Fitting an antibody Fv to a bacterial helix-turn-helix protein

A site that mixes hydrophobic and charged groups poses a chemical problem: a binder must cover nonpolar surface without stripping water from charges it cannot pair. Here the site is formed mostly by the helices and loops of a bacterial helix-turn-helix conjugative transposon-like domain-containing protein. Structures and binding changes alike are computed predictions, not measurements.

Target sequence: MAKDYGYPAYEKIVNASNGNEQAIKEILRFYDGYISKLCLRPFYHENGKVSMRIDEELKGEVQTELMKAMLKFEPKVK

Starting Fv: VH: EVQLVQSGAEVKKPGSSVKVSCKASGYTFILSPIHWVRQAPGQGLEWIGEILELIDLIKYNQKFKDRATLTVDKSTSTAYMELSSLRSEDTAVYYCARDNIYDGVNYMDVWGQGTLVTVSS VL: DIQMTQSPSSVSASVGDRVTITCKASQSISDDLAWYQQKPGKSPKLLIYKAGILQSGVPSRFSDSGSGTDFTLTISSLQPEDFATYFCQQNFLYPITFGGGTKVEIK

In silico complex, binder last:
Amino acid sequence: MAKDYGYPAYEKIVNASNGNEQAIKEILRFYDGYISKLCLRPFYHENGKVSMRIDEELKGEVQTELMKAMLKFEPKVK
Amino acid sequence: EVQLVQSGAEVKKPGSSVKVSCKASGYTFILSPIHWVRQAPGQGLEWIGEILELIDLIKYNQKFKDRATLTVDKSTSTAYMELSSLRSEDTAVYYCARDNIYDGVNYMDVWGQGTLVTVSS
Amino acid sequence: DIQMTQSPSSVSASVGDRVTITCKASQSISDDLAWYQQKPGKSPKLLIYKAGILQSGVPSRFSDSGSGTDFTLTISSLQPEDFATYFCQQNFLYPITFGGGTKVEIK
């Protein structure tokens, strides 16, 4: 289980940059928890109680930015 | 080996600004958030904010939003934290730390060595 | 903001003692809590995250328990290298907040 902490393997990023759907799905899954916490917003109930809910529209926007970033990733020349 | 190496100690006058650098190595820099945390002498830890270059995300602690600026130079894998309008209570050690986005959790698993910023007249 | 309250602020103990440090959140944070060790003059080091998972290389004498609002860090048999300050941290909601720290001193 020795892998780079906090990010996917370089090969997976390269595959996503080339449009590989499986690689894109795996990277989206990797960031899903992080993105979900970023998109938590308070919901104010009529009884005065507050609950935390994911702002799904914002989450979709962040996921779109992640997909754009993956497609723009430029692999190093070897 | 993952490393975060910070710029050296600074002495500043009240009202000025400081910019602390944090150079990352040993991983793909843009993929992980970098956090900034400070610690006043003999005190606890205070989160300033985070930056994730991959998606141009910056999140600030509201306390610092008007004075702190987080930036990145991805060509050098270096994060920067600038704090303006310095006061004596800003005297602290400033840390950068890598977020461990691993299995859906985000905890600071690698820390820079710290940068002492002293604000005195 | 979620306030994290640690107690005690310091503890003096002998090698071999069992040391317990508590951390209380001002609201439920589920299990989104981490513990850090900081030795004098050094940066913090992650010990435990996600309420119970030991970071690689951390001795098994460190453990934690709790969920929701009340959490404890236990050092089952204190060693000389455990002389440090310990901080809890929540990552349930922004802003990220830390406890005030507990200084463990070897008497």

Binder residues carry the prefix HC (heavy chain) or LC (light chain), and all others belong to the target. Numbering is sequential along each chain. Each design is made from the incumbent, the best design so far, which at first is the starting Fv.

1. For HC L52→F, the predicted result is parity with the incumbent. This CDR-H2 leucine lies against Y34, and phenylalanine keeps that contact while also reaching Y31. There seems to be room for an aromatic ring, but no clear reward for it, and leucine stays.

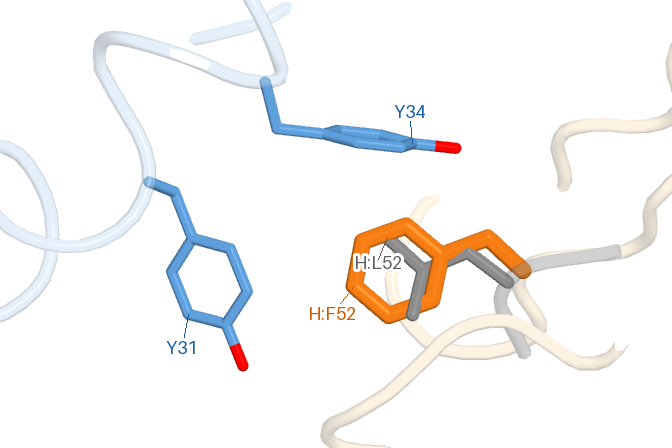
HC L52→F beside Y31 and Y34, with the old side chain gray, the new one orange and target residues blue. Only one of the repeated predictions is pictured each time, with dashes for its possible hydrogen bonds; some don't hold up in repeat predictions, and the text doesn't count them.

2. Following HC G104→N, the modelled complex is about equally stable. The CDR-H3 glycine only grazes G33, whereas asparagine rests against it and hydrogen-bonds to its backbone. Meanwhile HC N106 loses its packing against Y34, which may cancel the benefit. Glycine is retained.

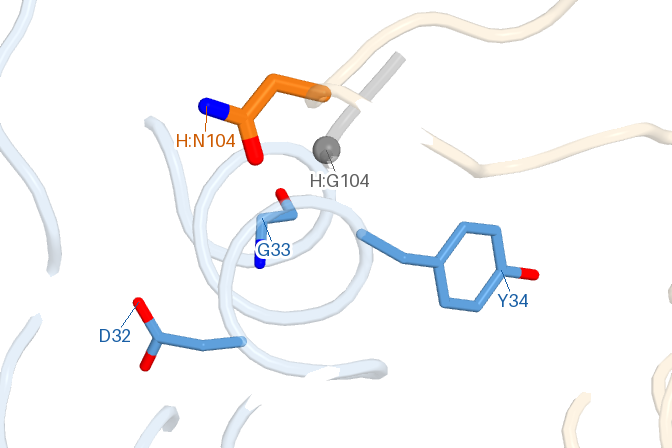
HC G104→N with target residues D32, G33 and Y34.

3. The expected effect of LC I96→D is stronger binding. Isoleucine at this CDR-L3 position has no consistent partner on the target, but aspartate forms a salt bridge with K37. HC I101 also gains a backbone-to-backbone hydrogen bond with G6. Giving a countercharge to a lysine already in the interface probably explains the gain, and this design becomes the incumbent.

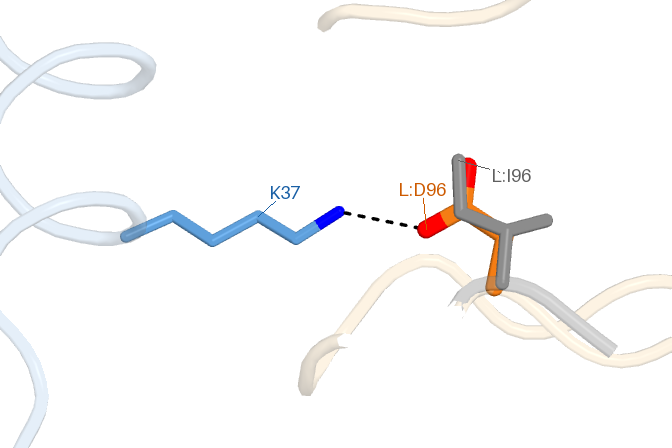
LC I96→D with target residue K37.

4. Carrying HC L57→W/LC L93→D, the binder is predicted to attach far less firmly. In the incumbent, the HC leucine contacts L38 and the LC leucine contacts M52. The variant cannot be placed reliably, so its contacts are unknown. Tryptophan may be too bulky, or aspartate ill suited to a methionine neighbour. Neither is kept.

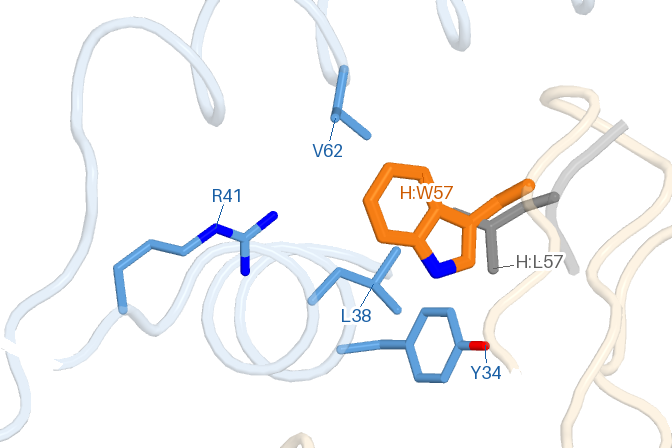
HC L57→W with target residues Y34, L38, R41 and V62.

5. Versus the incumbent, HC L52→D/I55→V is computed to bind far worse. The original CDR-H2 side chains cover Y34 and L66, respectively, and no trustworthy arrangement emerges for their replacements. Burying a carboxylate and shortening a hydrophobic side chain could each be costly. Both mutations are discarded.

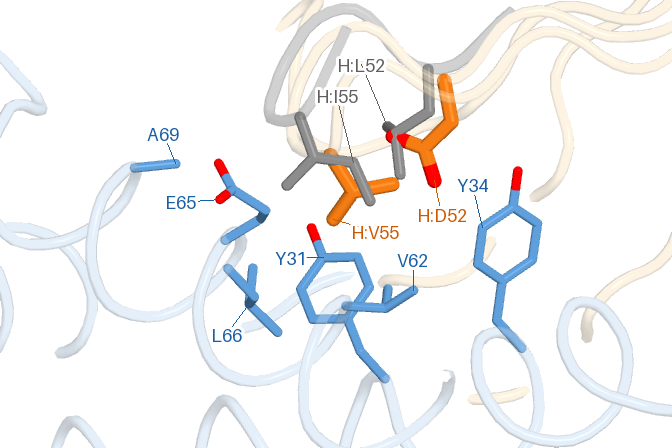
HC L52→D/I55→V laid onto the earlier design's pose, near target residues including Y31, Y34 and L66.

6. For HC T28→I/L57→V, the result is a gain in predicted binding. In CDR-H1, isoleucine keeps threonine's contact with F73 and adds Y10, though a backbone hydrogen bond to Y7 drops out. Valine still meets L38, as leucine did, while HC K59 now lies against L38 and escapes the nearby positive charge of R41. Wider hydrophobic coverage, reduced repulsion or both may be responsible. The pair enters the incumbent.

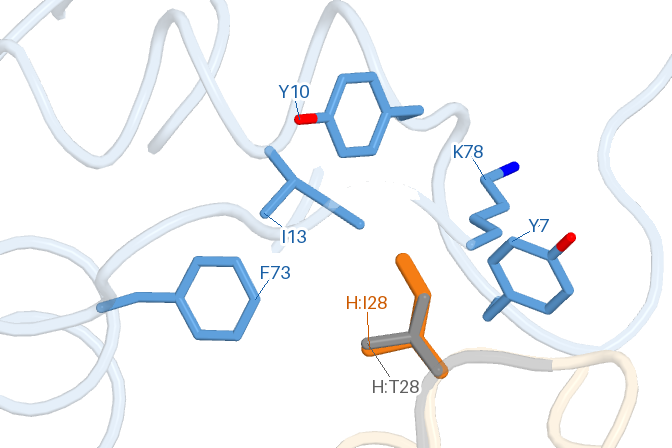
HC T28→I with target residues including Y7, Y10 and F73.

7. Following LC N91→T/F92→Y, the computed stability of the complex is essentially unchanged. Threonine preserves asparagine's hydrogen bond to K37, understandably, since it comes from the binder's backbone. Tyrosine settles against M52, where phenylalanine only brushed K37 and L40. The new contact brings no evident advantage, and the incumbent stands.

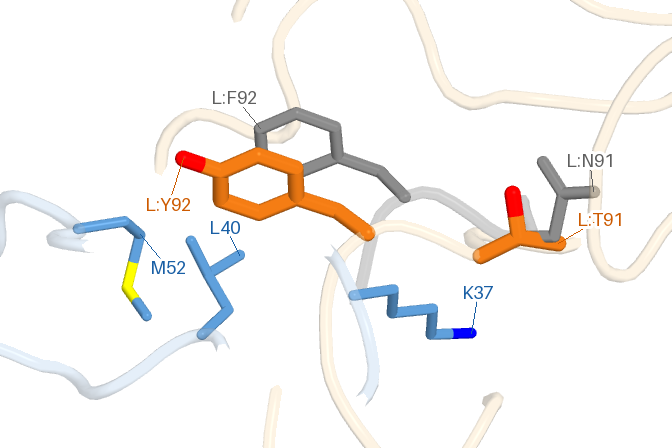
LC N91→T/F92→Y with target residues K37, L40 and M52.

8. The predicted effect of HC L52→D/V57→E is much weaker binding. Two acids replace the nonpolar partners of Y34 and L38, and the variant's position on the target becomes uncertain. Dehydrating charges against this patch is probably expensive. HC L52→D, shared with design 5, is a suspect, but it is not tested alone. The pair is rejected.

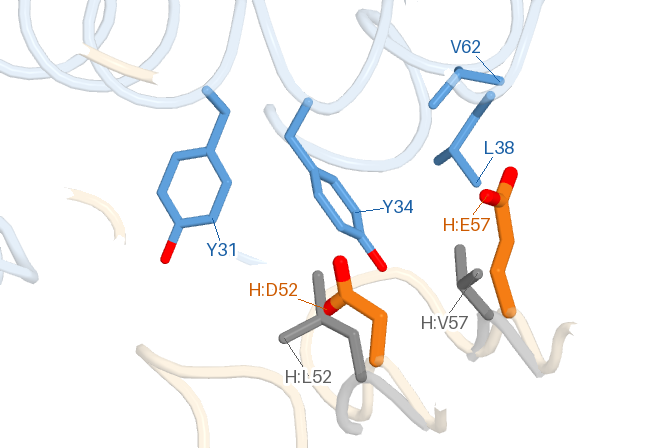
HC L52→D/V57→E laid onto the earlier design's pose, with Y31, Y34, L38 and V62.

9. Carrying LC F92→Y alone, the binder is expected to attach with similar firmness. Both rings merely skim K37 and L40, and the M52 contact of design 7 does not recur. The added hydroxyl apparently finds little to do, so phenylalanine remains.

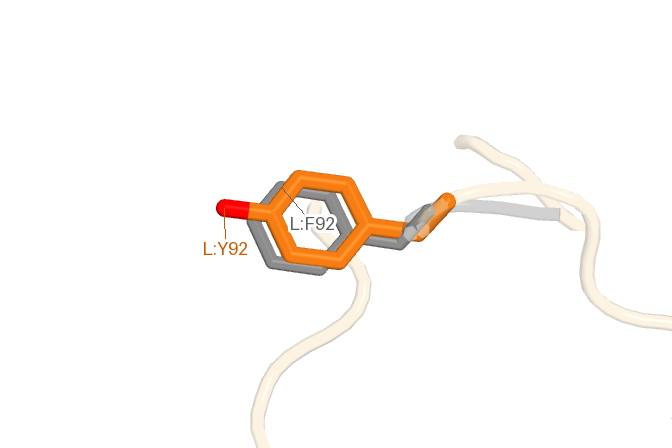
LC F92→Y, with no target residue close enough to be drawn.

10. Versus the incumbent, HC L52→F/G104→Q is predicted to bind about equally well. Phenylalanine again adds Y31 to leucine's Y34 contact, but HC L54 loses Y31, suggesting that packing is merely redistributed. Glutamine finds no lasting partner where glycine lightly touched G33 and Y34, and LC L93 picks up L40. Neither mutation is adopted.

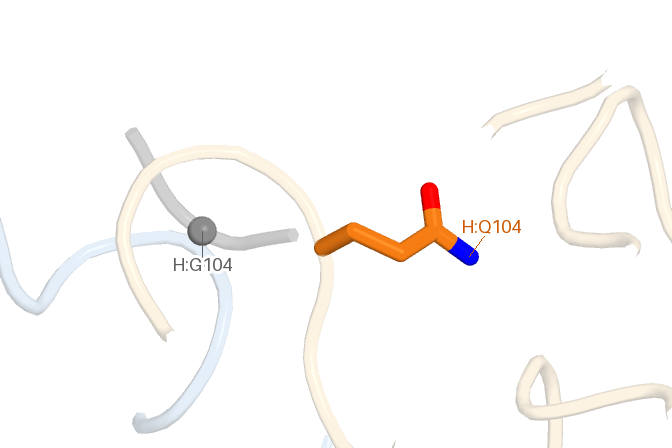
HC G104→Q, with the old binder laid onto the new pose and no target residue near enough to draw.

11. For HC I55→A, the result is a large loss of predicted binding. Isoleucine rests on L66, whereas alanine holds no steady contact, and neighbouring HC L54 loses M70. This single mutation suggests that hydrophobic bulk here both covers the target helix and helps seat the adjacent leucine. Isoleucine stays.

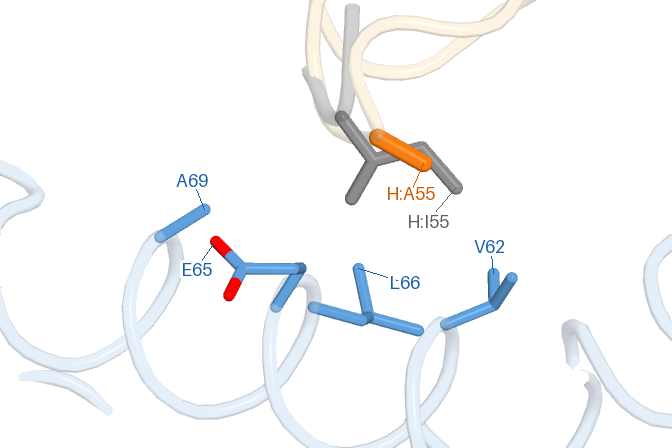
HC I55→A with target residues V62, E65, L66 and A69.

12. Following HC N100→K, the modelled complex is about as stable as before. The CDR-H3 asparagine lies against G6 and hydrogen-bonds to its backbone. Lysine trades these interactions for packing against Y5 and forms no salt bridge. The exchange appears even and is not carried forward.

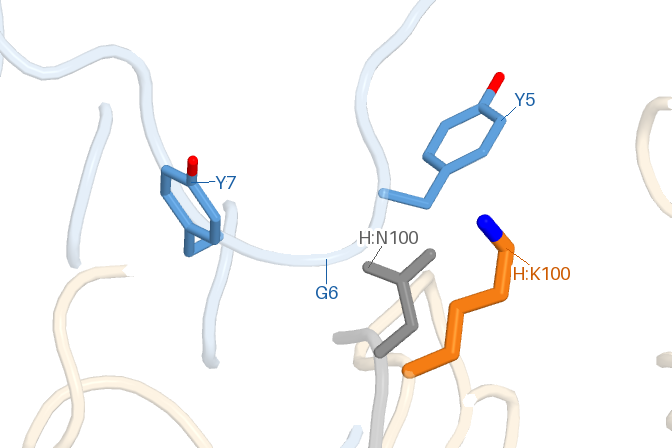
HC N100→K with target residues Y5, G6 and Y7.

13. The expected effect of HC S32→T/L54→H is far weaker binding. Leucine nestles among Y31, L66, A69 and M70, of which histidine retains only A69. Threonine just swaps serine's glancing contact with G6 for one with Y31. A polar ring in a hydrophobic hollow is the likelier cause, although the mutations are not separated. Both are dropped.

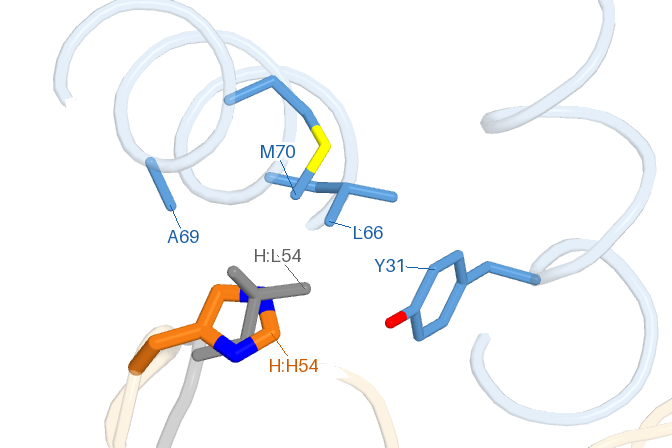
HC L54→H with target residues Y31, L66, A69 and M70.

14. Carrying HC I28→L/Y102→K, the binder is computed to hold about as firmly. Leucine keeps Y10 but gives up F73 for packing and a backbone hydrogen bond with Y7. Where tyrosine skirts the loop from K3 to G6, lysine lies against D4 and forms a salt bridge with it. HC I101 also gains F30. The contacts do not explain why no benefit follows, and the incumbent is unchanged.

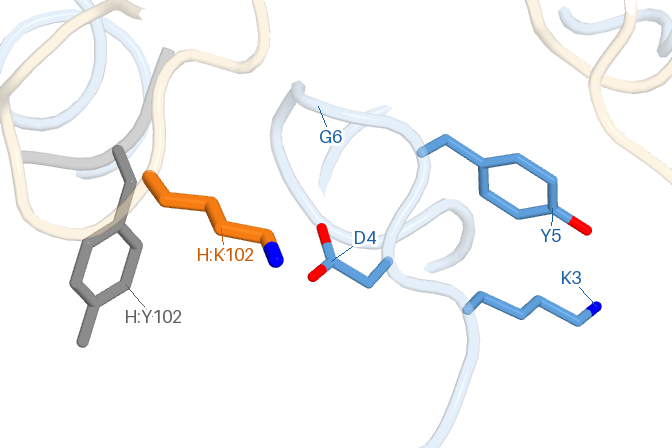
HC Y102→K with target residues K3, D4, Y5 and G6.

15. Versus the incumbent, HC I28→Y/N106→V has similar predicted affinity. Tyrosine adds Y7 to isoleucine's Y10 and F73 contacts, and valine presses on Y34, where asparagine only grazed Y34 and K37. HC L31 also gains F73, and LC L93 gains L40. More contact need not mean a better interface, and neither mutation is retained.

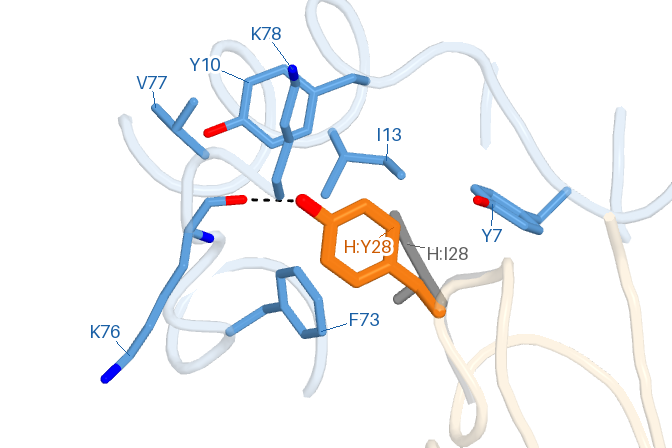
HC I28→Y with target residues including Y7, Y10, I13 and F73.

16. For HC N100→R/Y102→R, the predicted result is a gain over the incumbent, and both are kept. Each arginine forms a salt bridge with D4. HC R100 retains asparagine's G6 packing but not its hydrogen bond. HC R102, replacing a loosely engaged tyrosine, lies against D4, G6 and F30 and bonds backbone to backbone with G6. Elsewhere, HC V2 and HC Y27 meet Y5, and HC I28 makes a backbone hydrogen bond to Y7. Since the lysines in designs 12 and 14 bring no gain, the benefit may come from arginine's broad guanidinium group or from changing both positions together.

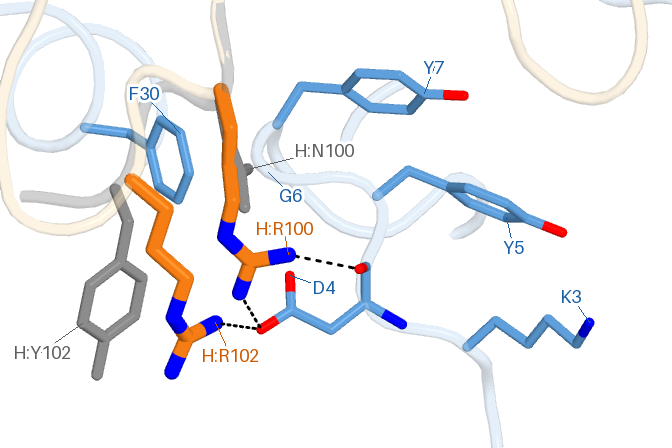
HC N100→R/Y102→R with target residues K3 through Y7 and F30.

Design 16 is the best overall. It carries HC T28→I/L57→V/N100→R/Y102→R and LC I96→D, and is predicted to bind far better than the starting Fv.

Final Fv: VH: EVQLVQSGAEVKKPGSSVKVSCKASGYIFILSPIHWVRQAPGQGLEWIGEILELIDVIKYNQKFKDRATLTVDKSTSTAYMELSSLRSEDTAVYYCARDRIRDGVNYMDVWGQGTLVTVSS VL: DIQMTQSPSSVSASVGDRVTITCKASQSISDDLAWYQQKPGKSPKLLIYKAGILQSGVPSRFSDSGSGTDFTLTISSLQPEDFATYFCQQNFLYPDTFGGGTKVEIK

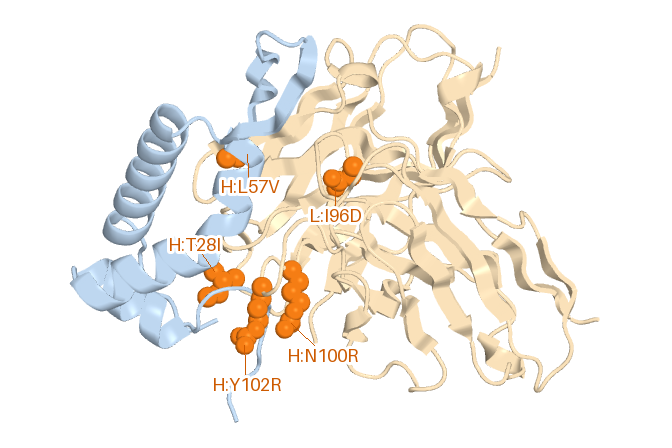
The final complex, with the target pale blue, the binder pale orange and side chains that differ from the start as orange spheres.

Against this target, the predictions favor a hydrophobic core flanked by paired charges. In CDR-H2, that means leucine or phenylalanine at HC 52 against Y34, leucine at HC 54 among Y31, L66, A69 and M70, isoleucine at HC 55 on L66, and a modest aliphatic residue at HC 57 on L38. HC I101 covers the aromatic cluster of F30, Y31 and Y34, while HC 28 accepts isoleucine, leucine or tyrosine near Y10. Around this core, the favored charges are aspartate at LC 96 for K37 and arginines together at HC 100 and HC 102 for D4. The mutations tried at LC 91, LC 92, HC 104 and HC 106 offer little. Avoid trimming HC 55 to alanine and, on the less certain evidence of paired mutations, placing acids, histidine or tryptophan at the hydrophobic positions of CDR-H2.